The site on this target, an AlpA family phage regulatory protein from Enterobacterales, mixes acidic and basic side chains with small residues that leave the backbone exposed. A binder has to cover this surface while compensating the polar groups it shields from water.

Target sequence: MDIGFTLPEVGLIREKTVLQYIAPVSRSTLWNWRKQGKFPAPCKMGDNTNGYRAKDLREWLAGLEVSGA

Starting antibody Fv: VH: QVQLVQSGAEVKKPGSSVKVSCKASGGSFSTHNIHWVRQAPGQGLEWIGRILPDNGNTSYNQKFKGRATITADKSTSTAYMELSSLRSEDTAVYYCARGTNTPPYYFAYWGQGTLVTVSS VL: QIQLTQSPSSLSASVGDRVTITCSASSSTYYAYWYQQKPGKAPKAWIYYTDELASGVPSRFSGSGSGTDYTLTISSLQPEDFATYYCQQLYLGIVTFGGGTKVEIK

Folding the sequences together gives this model.
């Protein structure tokens, strides 16, 4: 059963989880969005590991327009 | 070091248009939203809209859709806000403001403001 | 677009007083953002993400809240804190400001 993902209010969200539940695009698309100023910058969590602040992801979601509004 | 420098004050007649400029320096221009906010004399702040210069994507307060046009020129690092069909209630100080990459809707940098006076 | 009700619209207070300003939204939001404005000047960023102080903001300022109700608090008012404070919300890509709260010297 698909319970869905609930974005927490604080903490870091792994890039894998972001790509799965928040911004369902390819990794290369997410990279391009970051370069273009369309998506939050990540935090380095360790070697080759990116995480995103939950607060930044929540603000990004709030900035999305509803199509046809 | 980010600086936003706006064009000078304008006096306009009702029914005309005004175009205010906002030149950015001291940081990357194309990857940051430029917002426009106005404040009528003795009144609060009112958001007009924003642009992301990289792709020209805009969003507008519904109140101003059809009258406001926000554009950007990446070659001069300058954003513009044009307001048409001016009325006396459009008399206000018009600010440009810039967010950060995170959060882009937190207005960390503000221009000095441009007074637009609409009178007959 | 959401409506923001900021209370009070003005208040008079003495140096050293604790001051609380509220901002109520018509729909649930993630965060409040606050700005300080002095006469004749552009607004200054003050608090973001509800409770994070902008650079240079004194620690006597704090923010709190969630959902529809947010507050800005000054624990011990100082002479330089007399200004107008605006809350801001972001909802579905649209920015809305509260009507402002003018903090005046008693």
């Amino acid at each position: 059963m698909d319970i869905g993902f609930t974005l927490p209010e604080v903490g870091l969200i792994r890039e894998k989880t972001v790509l799965q539940y928040i911004a369902p695009v390819s990794r290369s698309t997410l990279w391009n969005w970051r370069k273009q100023g369309k998506f939050p910058a990540p935090c380095k969590m360790g070697d080759n590991t990116n995480g995103y602040r939950a607060k930044d992801l929540r603000e990004w979601l709030a900035g999305l327009e509803v199509s046809g509004a | 070091q980010v600086q936003l420098v706006q064009s000078g004050a304008e006096v306009k007649k009702p029914g005309s248009s005004v175009k205010v400029s906002c030149k950015a320096s001291g940081g990357s221009f194309s990857t940051h939203n430029i917002h426009w906010v106005r404040q009528a004399p003795g009144q609060g702040l009112e958001w007009i809209g924003r642009i992301l210069p990289d792709n020209g994507n805009t969003s507008y307060n519904q109140k101003f859709k059809g009258r406001a046009t926000i554009t950007a020129d990446k070659s001069t690092s300058t954003a513009y806000m044009e307001l048409s069909s001016l009325r006396s209630e459009d008399t206000a100080v018009y600010y440009c403001a810039r967010g950060t990459n995170t959060p882009p809707y937190y207005f960390a940098y503000w221009g000095q403001g441009t007074l637009v006076t609409v009178s007959s | 677009q959401i409506q923001l009700t900021q209370s009070p619209s003005s208040l008079s207070a003495s140096v050293g007083d604790r001051v609380t300003i509220t901002c109520s939204a018509s729909s649930s939001t993630y965060y409040a953002y606050w700005y300080q404005q002095k006469p004749g000047k552009a607004p200054k960023a003050w608090i973001y993400y509800t409770d994070e102080l902008a650079s240079g903001v004194p620690s006597r300022f704090s923010g709190s809240g969630s959902g529809t109700d947010y507050t800005l608090t000054i624990s011990s008012l100082q002479p330089e804190d007399f200004a107008t404070y605006y809350c801001q919300q972001l909802y579905l890509g649209i920015v809305t400001f509260g009507g402002g709260t003018k903090v005046e010297i008693k």

All structures and outcomes here are computed predictions, not experimental measurements. Numbering is sequential along each chain. Binder residues are marked VH or VL, and unmarked residues are the target's. Each variant is made from, and compared with, the best design so far, called the template.

## Variant 1: VH P103→H

VH P103, in CDR-H3, rests against target E59. With histidine here, the score is about the same. The new ring only grazes D56 and E59. Contacts appear elsewhere with K38 and L64, but VH T102 loses its packing and VL D51 its salt bridge to K55, so gains and losses may cancel. The template stays.

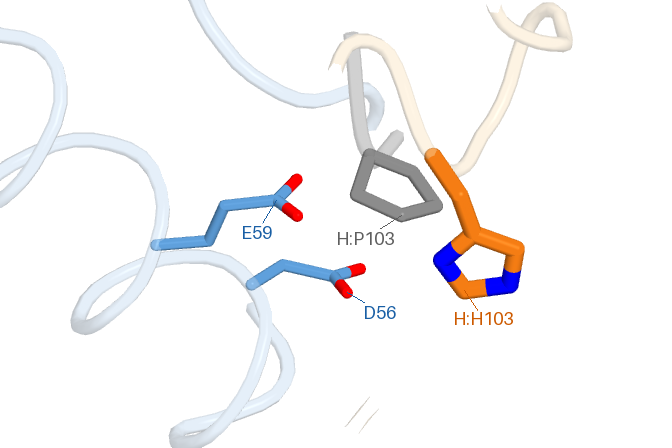
VH P103→H beside target D56 and E59, with the old side chain gray, the new one orange and target residues blue. Each close-up shows one of several predicted models, with close polar atoms joined by dashes; the description keeps to bonds found in a majority of the models.

## Variant 2: VH P103→S

Serine replaces the same proline lying against E59. The variant is far superior by the score and becomes the template. The serine hydrogen-bonds to E59, while VH N101 gains a backbone hydrogen bond with A41, VH T102 trades P40 for A41, and VL L90 leaves E59. A small donor probably suits the carboxylate, and removing proline may also let the loop settle.

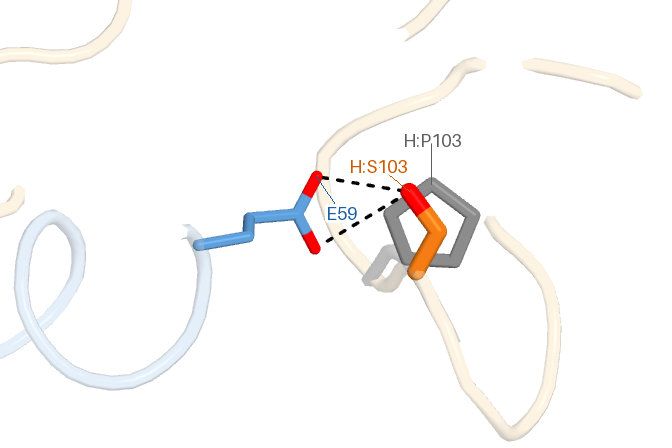
VH P103→S beside target E59.

## Variant 3: VL Y33→M

VL Y33, in CDR-L1, also hydrogen-bonds to E59. Methionine is far inferior by the score, and no reliable bound arrangement is predicted. Its side chain cannot donate a hydrogen bond, which likely leaves the carboxylate short of a partner.

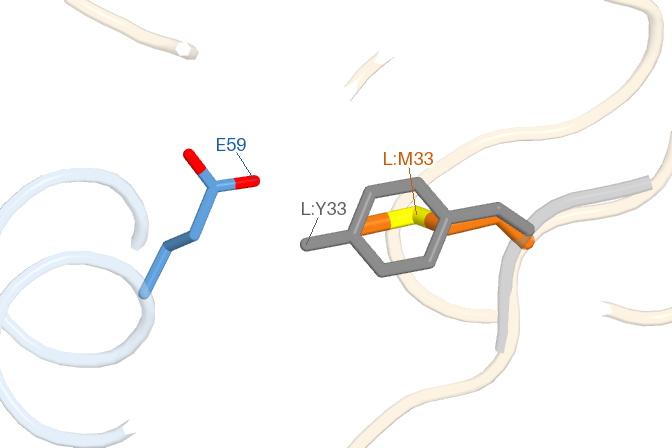
VL Y33→M overlaid on the template's pose, with target E59.

## Variant 4: VL Y30→A

VL Y30, in CDR-L1, lies against R58 and A62. Trimming it to alanine gives a variant superior by the score, and the mutation is carried forward. Alanine still touches R58 but no longer packs against A62. The contacts do not explain the gain, though the ring appears dispensable.

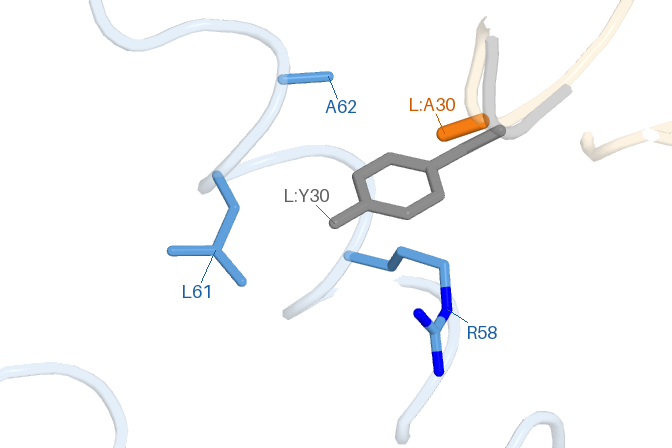
VL Y30→A with target R58, L61 and A62.

## Variant 5: VH P104→R

VH P104, in CDR-H3, only brushes E59. Arginine scores about level with the template and is not kept. It reaches K38 and its backbone hydrogen-bonds to E59, but placing a positive charge near lysine may offset these additions.

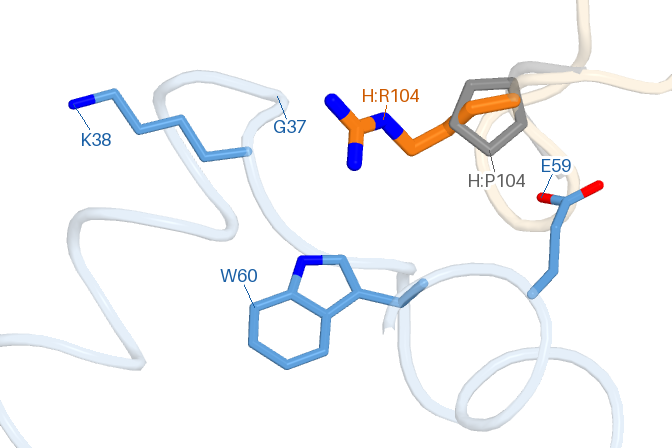
VH P104→R with target G37, K38, E59 and W60.

## Variant 6: VH N55→E

VH N55, in CDR-H2, makes marginal contact with K38. By the score, glutamate is superior, and it joins the template. It forms a salt bridge with K38 and a hydrogen bond to Q36, and VH L52 now packs against K38 too. Pairing the lysine with an opposite charge is the likely benefit.

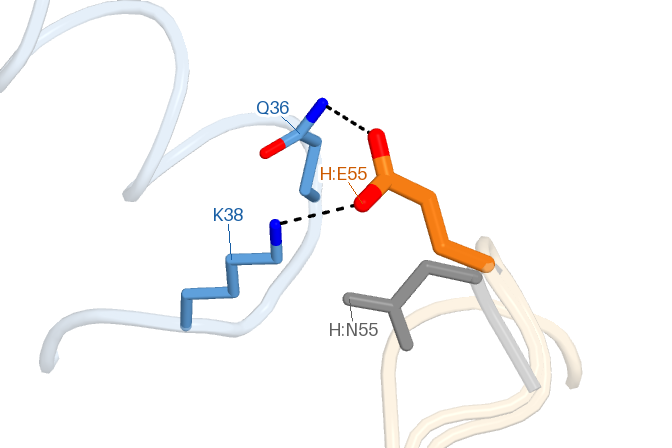
VH N55→E with target Q36 and K38.

## Variant 7: VH S103→Y

Tyrosine takes the place of the CDR-H3 serine that hydrogen-bonds to E59. The result is far inferior by the score, with no dependable model of the complex. Both residues carry a hydroxyl, but the bulky ring probably cannot put it where serine does.

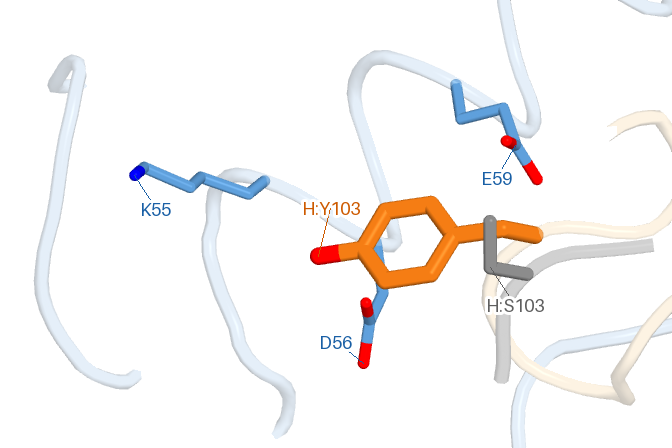
VH S103→Y overlaid on the template's pose, with target K55, D56 and E59.

## Variant 8: VH P104→M

VH P104, still just skimming E59, changes to methionine. The score is essentially unchanged, so proline stays. Methionine lies against K38, F39, P40 and W60, its backbone hydrogen-bonds to E59, and VL Y33 adds packing with E59. As with arginine, more contact brings no clear predicted benefit, perhaps because ordering a flexible residue has a cost.

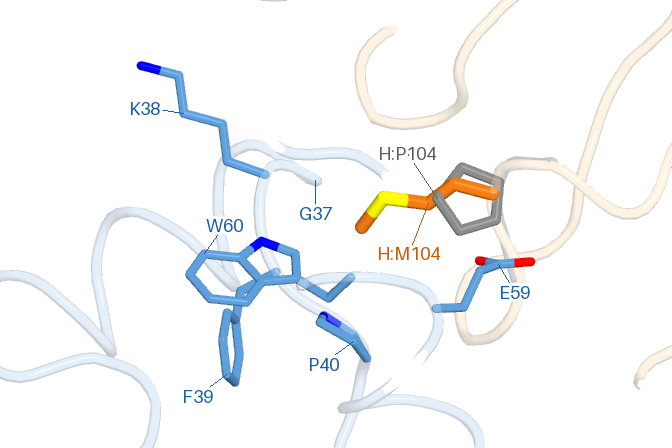
VH P104→M with target G37, K38, F39, P40, E59 and W60.

## Variant 9: VL Y91→V

VL Y91, in CDR-L3, scarcely reaches A62. Valine is comparable by the score and is not adopted. Its contact with A62 is equally faint, suggesting that neither side chain contributes much to the interface.

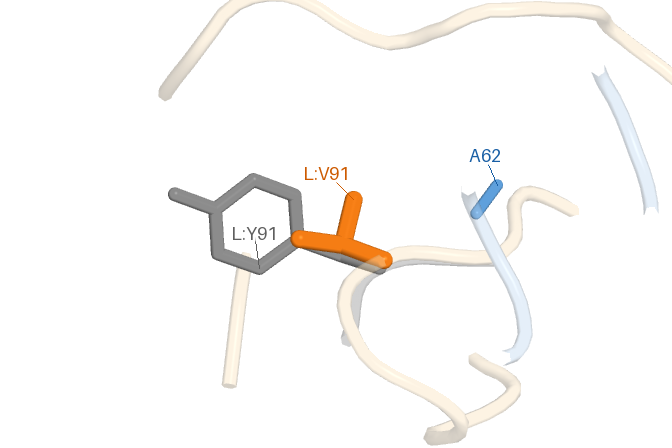
VL Y91→V beside target A62.

## Variant 10: VH L52→F

VH L52, in CDR-H2, sits against G37 and K38. Phenylalanine proves far inferior by the score. It touches the same residues, but VH D54 loses Q36, and VH N101 loses both its packing and its backbone hydrogen bond with A41. The larger ring seems to push neighboring parts of the binder off the target.

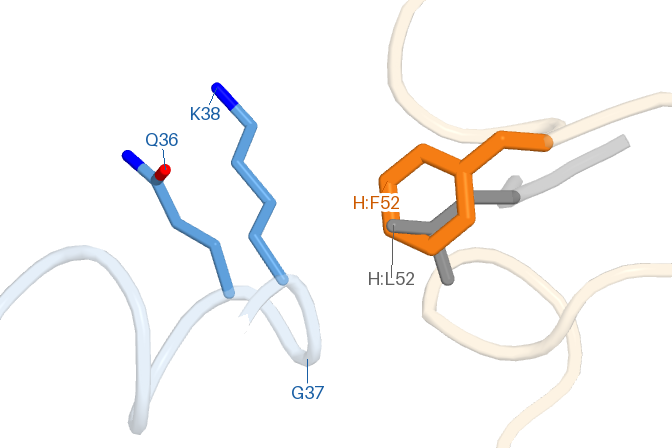
VH L52→F with target Q36, G37 and K38.

## Variant 11: VH Y105→R

VH Y105, in CDR-H3, covers E59 and G63. With arginine, the variant is far inferior by the score and cannot be placed on the target with confidence. Although arginine could in principle pair with E59, it probably cannot replace a flat ring over the helix surface that glycine leaves open.

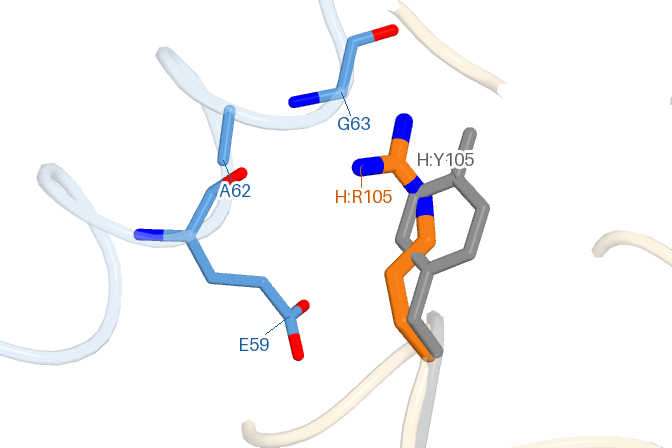
VH Y105→R overlaid on the template's pose, with target E59, A62 and G63.

## Variant 12: VL Y31→D

VL Y31, in CDR-L1, packs against K55, R58 and E59 and hydrogen-bonds to the K55 backbone. Aspartate is far inferior by the score, and the binding geometry becomes uncertain. Despite the basic residues nearby, a short acid likely gives up too much packing and may repel E59.

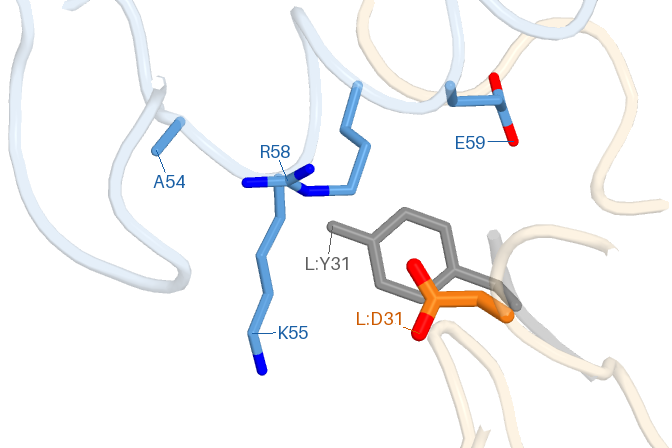
VL Y31→D overlaid on the template's pose, with target A54, K55, R58 and E59.

## Variant 13: VL Y31→W

The same tyrosine, set against K55, R58 and E59, becomes tryptophan. By the score this is far inferior to the template, and no trustworthy complex emerges. Aromatic character alone is not enough, and the wider indole may not fit.

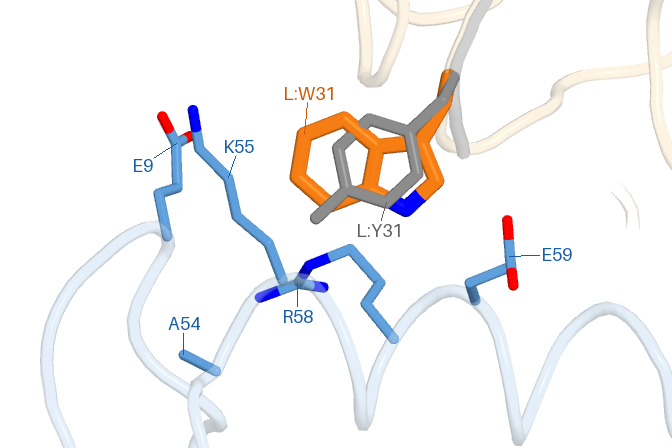
VL Y31→W overlaid on the template's pose, with target E9, A54, K55, R58 and E59.

## Variant 14: VH T31→N

VH T31, in CDR-H1, leans on Q36. Asparagine leaves the score about where it is, and threonine remains. The Q36 contact persists, so either small polar residue appears adequate.

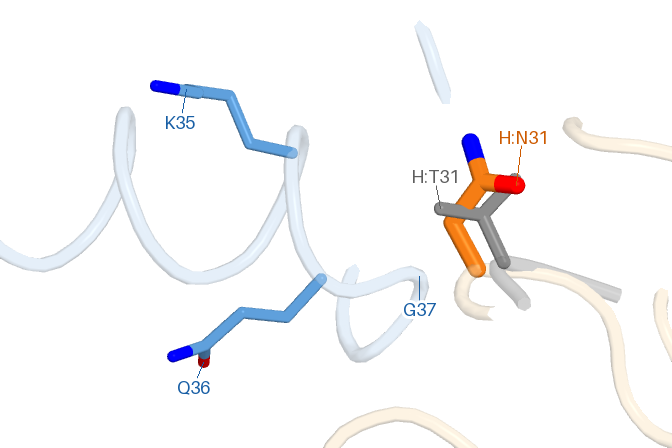
VH T31→N with target K35, Q36 and G37.

## Variant 15: VL Y31→L

Leucine replaces VL Y31, which contacts R58, E59 and K55, including that lysine's backbone. The variant scores on a par with the template, which is retained. Leucine packs against R58 and E59 but misses K55, to which VL Y49 gains a backbone hydrogen bond. Some packing with G37, A41 and R58 is lost elsewhere. Set beside aspartate and tryptophan, this suggests that moderate nonpolar bulk matters more here than the hydroxyl.

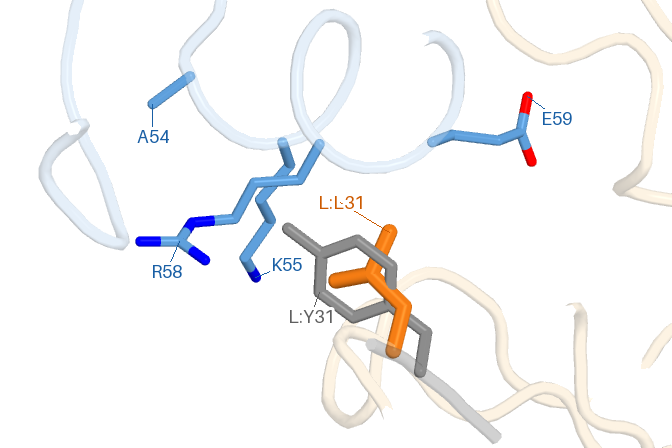
VL Y31→L with target A54, K55, R58 and E59.

## Variant 16: VL Y33→G

Glycine removes the VL Y33 side chain, a hydrogen-bond partner of E59. The variant is far inferior by the score and has no convincing docked structure. As with methionine, the missing hydroxyl is a plausible cause, although neither mutation separates it from loss of the ring.

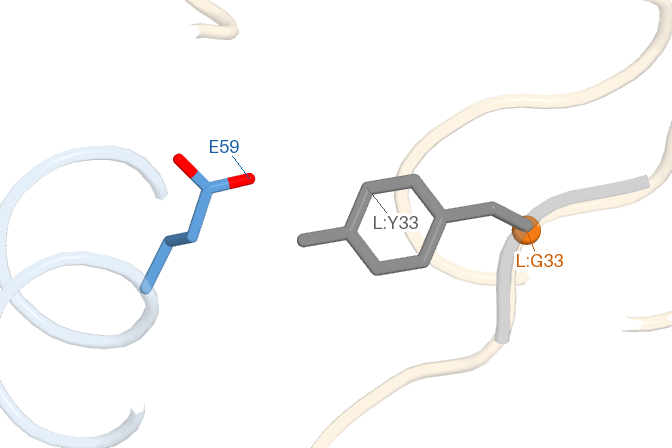
VL Y33→G overlaid on the template's pose, with target E59.

## Variant 17: VH T102→E

VH T102, in CDR-H3, nestles against A41 and D56. Glutamate comes out far inferior by the score, with its placement on the target unresolved. A longer, negative side chain probably crowds this spot and repels D56.

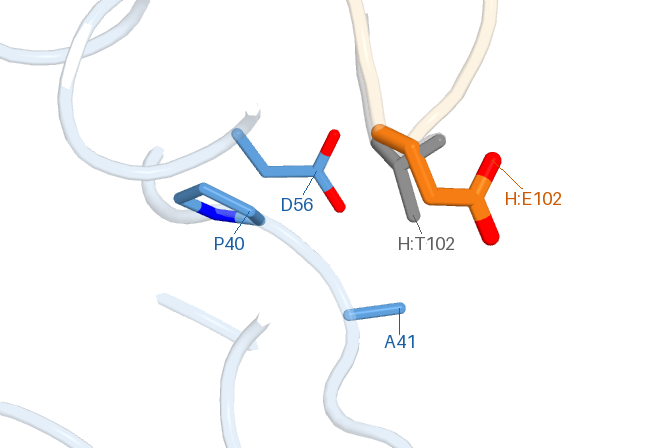
VH T102→E overlaid on the template's pose, with target P40, A41 and D56.

## The final template

The best design is variant 6, which combines VH P103→S, VL Y30→A and VH N55→E. It is far superior to the start by the score, and its interface is predicted with confidence.

Final sequence: VH: QVQLVQSGAEVKKPGSSVKVSCKASGGSFSTHNIHWVRQAPGQGLEWIGRILPDEGNTSYNQKFKGRATITADKSTSTAYMELSSLRSEDTAVYYCARGTNTSPYYFAYWGQGTLVTVSS VL: QIQLTQSPSSLSASVGDRVTITCSASSSTAYAYWYQQKPGKAPKAWIYYTDELASGVPSRFSGSGSGTDYTLTISSLQPEDFATYYCQQLYLGIVTFGGGTKVEIK

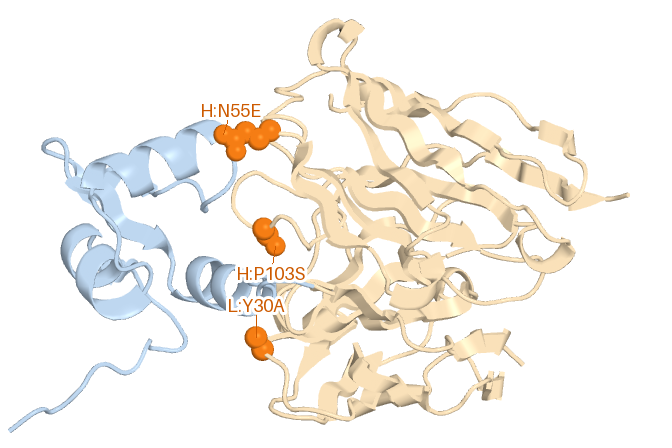
The whole final complex, with the target pale blue, the binder pale orange and side chains that differ from the start as orange spheres.

## What this target wants

The predictions favor surrounding E59 with neutral hydrogen-bond donors and well-fitted packing: a small hydroxyl residue at VH 103, tyrosines at VL 33 and VH 105, and tyrosine or leucine at VL 31. Farther out, they favor an acid at VH 55 for K38, with leucine alongside at VH 52. The modelled interface also pairs VL D51 and VL E52 with K55, VH R50 with E65, and the CDR-L3 backbone with A62, although no mutation tests these bonds directly.

Alanine is preferred to tyrosine at VL 30, while VH 31, VH 104 and VL 91 tolerate the replacements tried without clear gain. The predictions disfavor giving up the tyrosines at VL 33 and VH 105, placing acids at VH 102 or VL 31 near the target's own carboxylates, and introducing larger rings at VH 52, VH 103 or VL 31.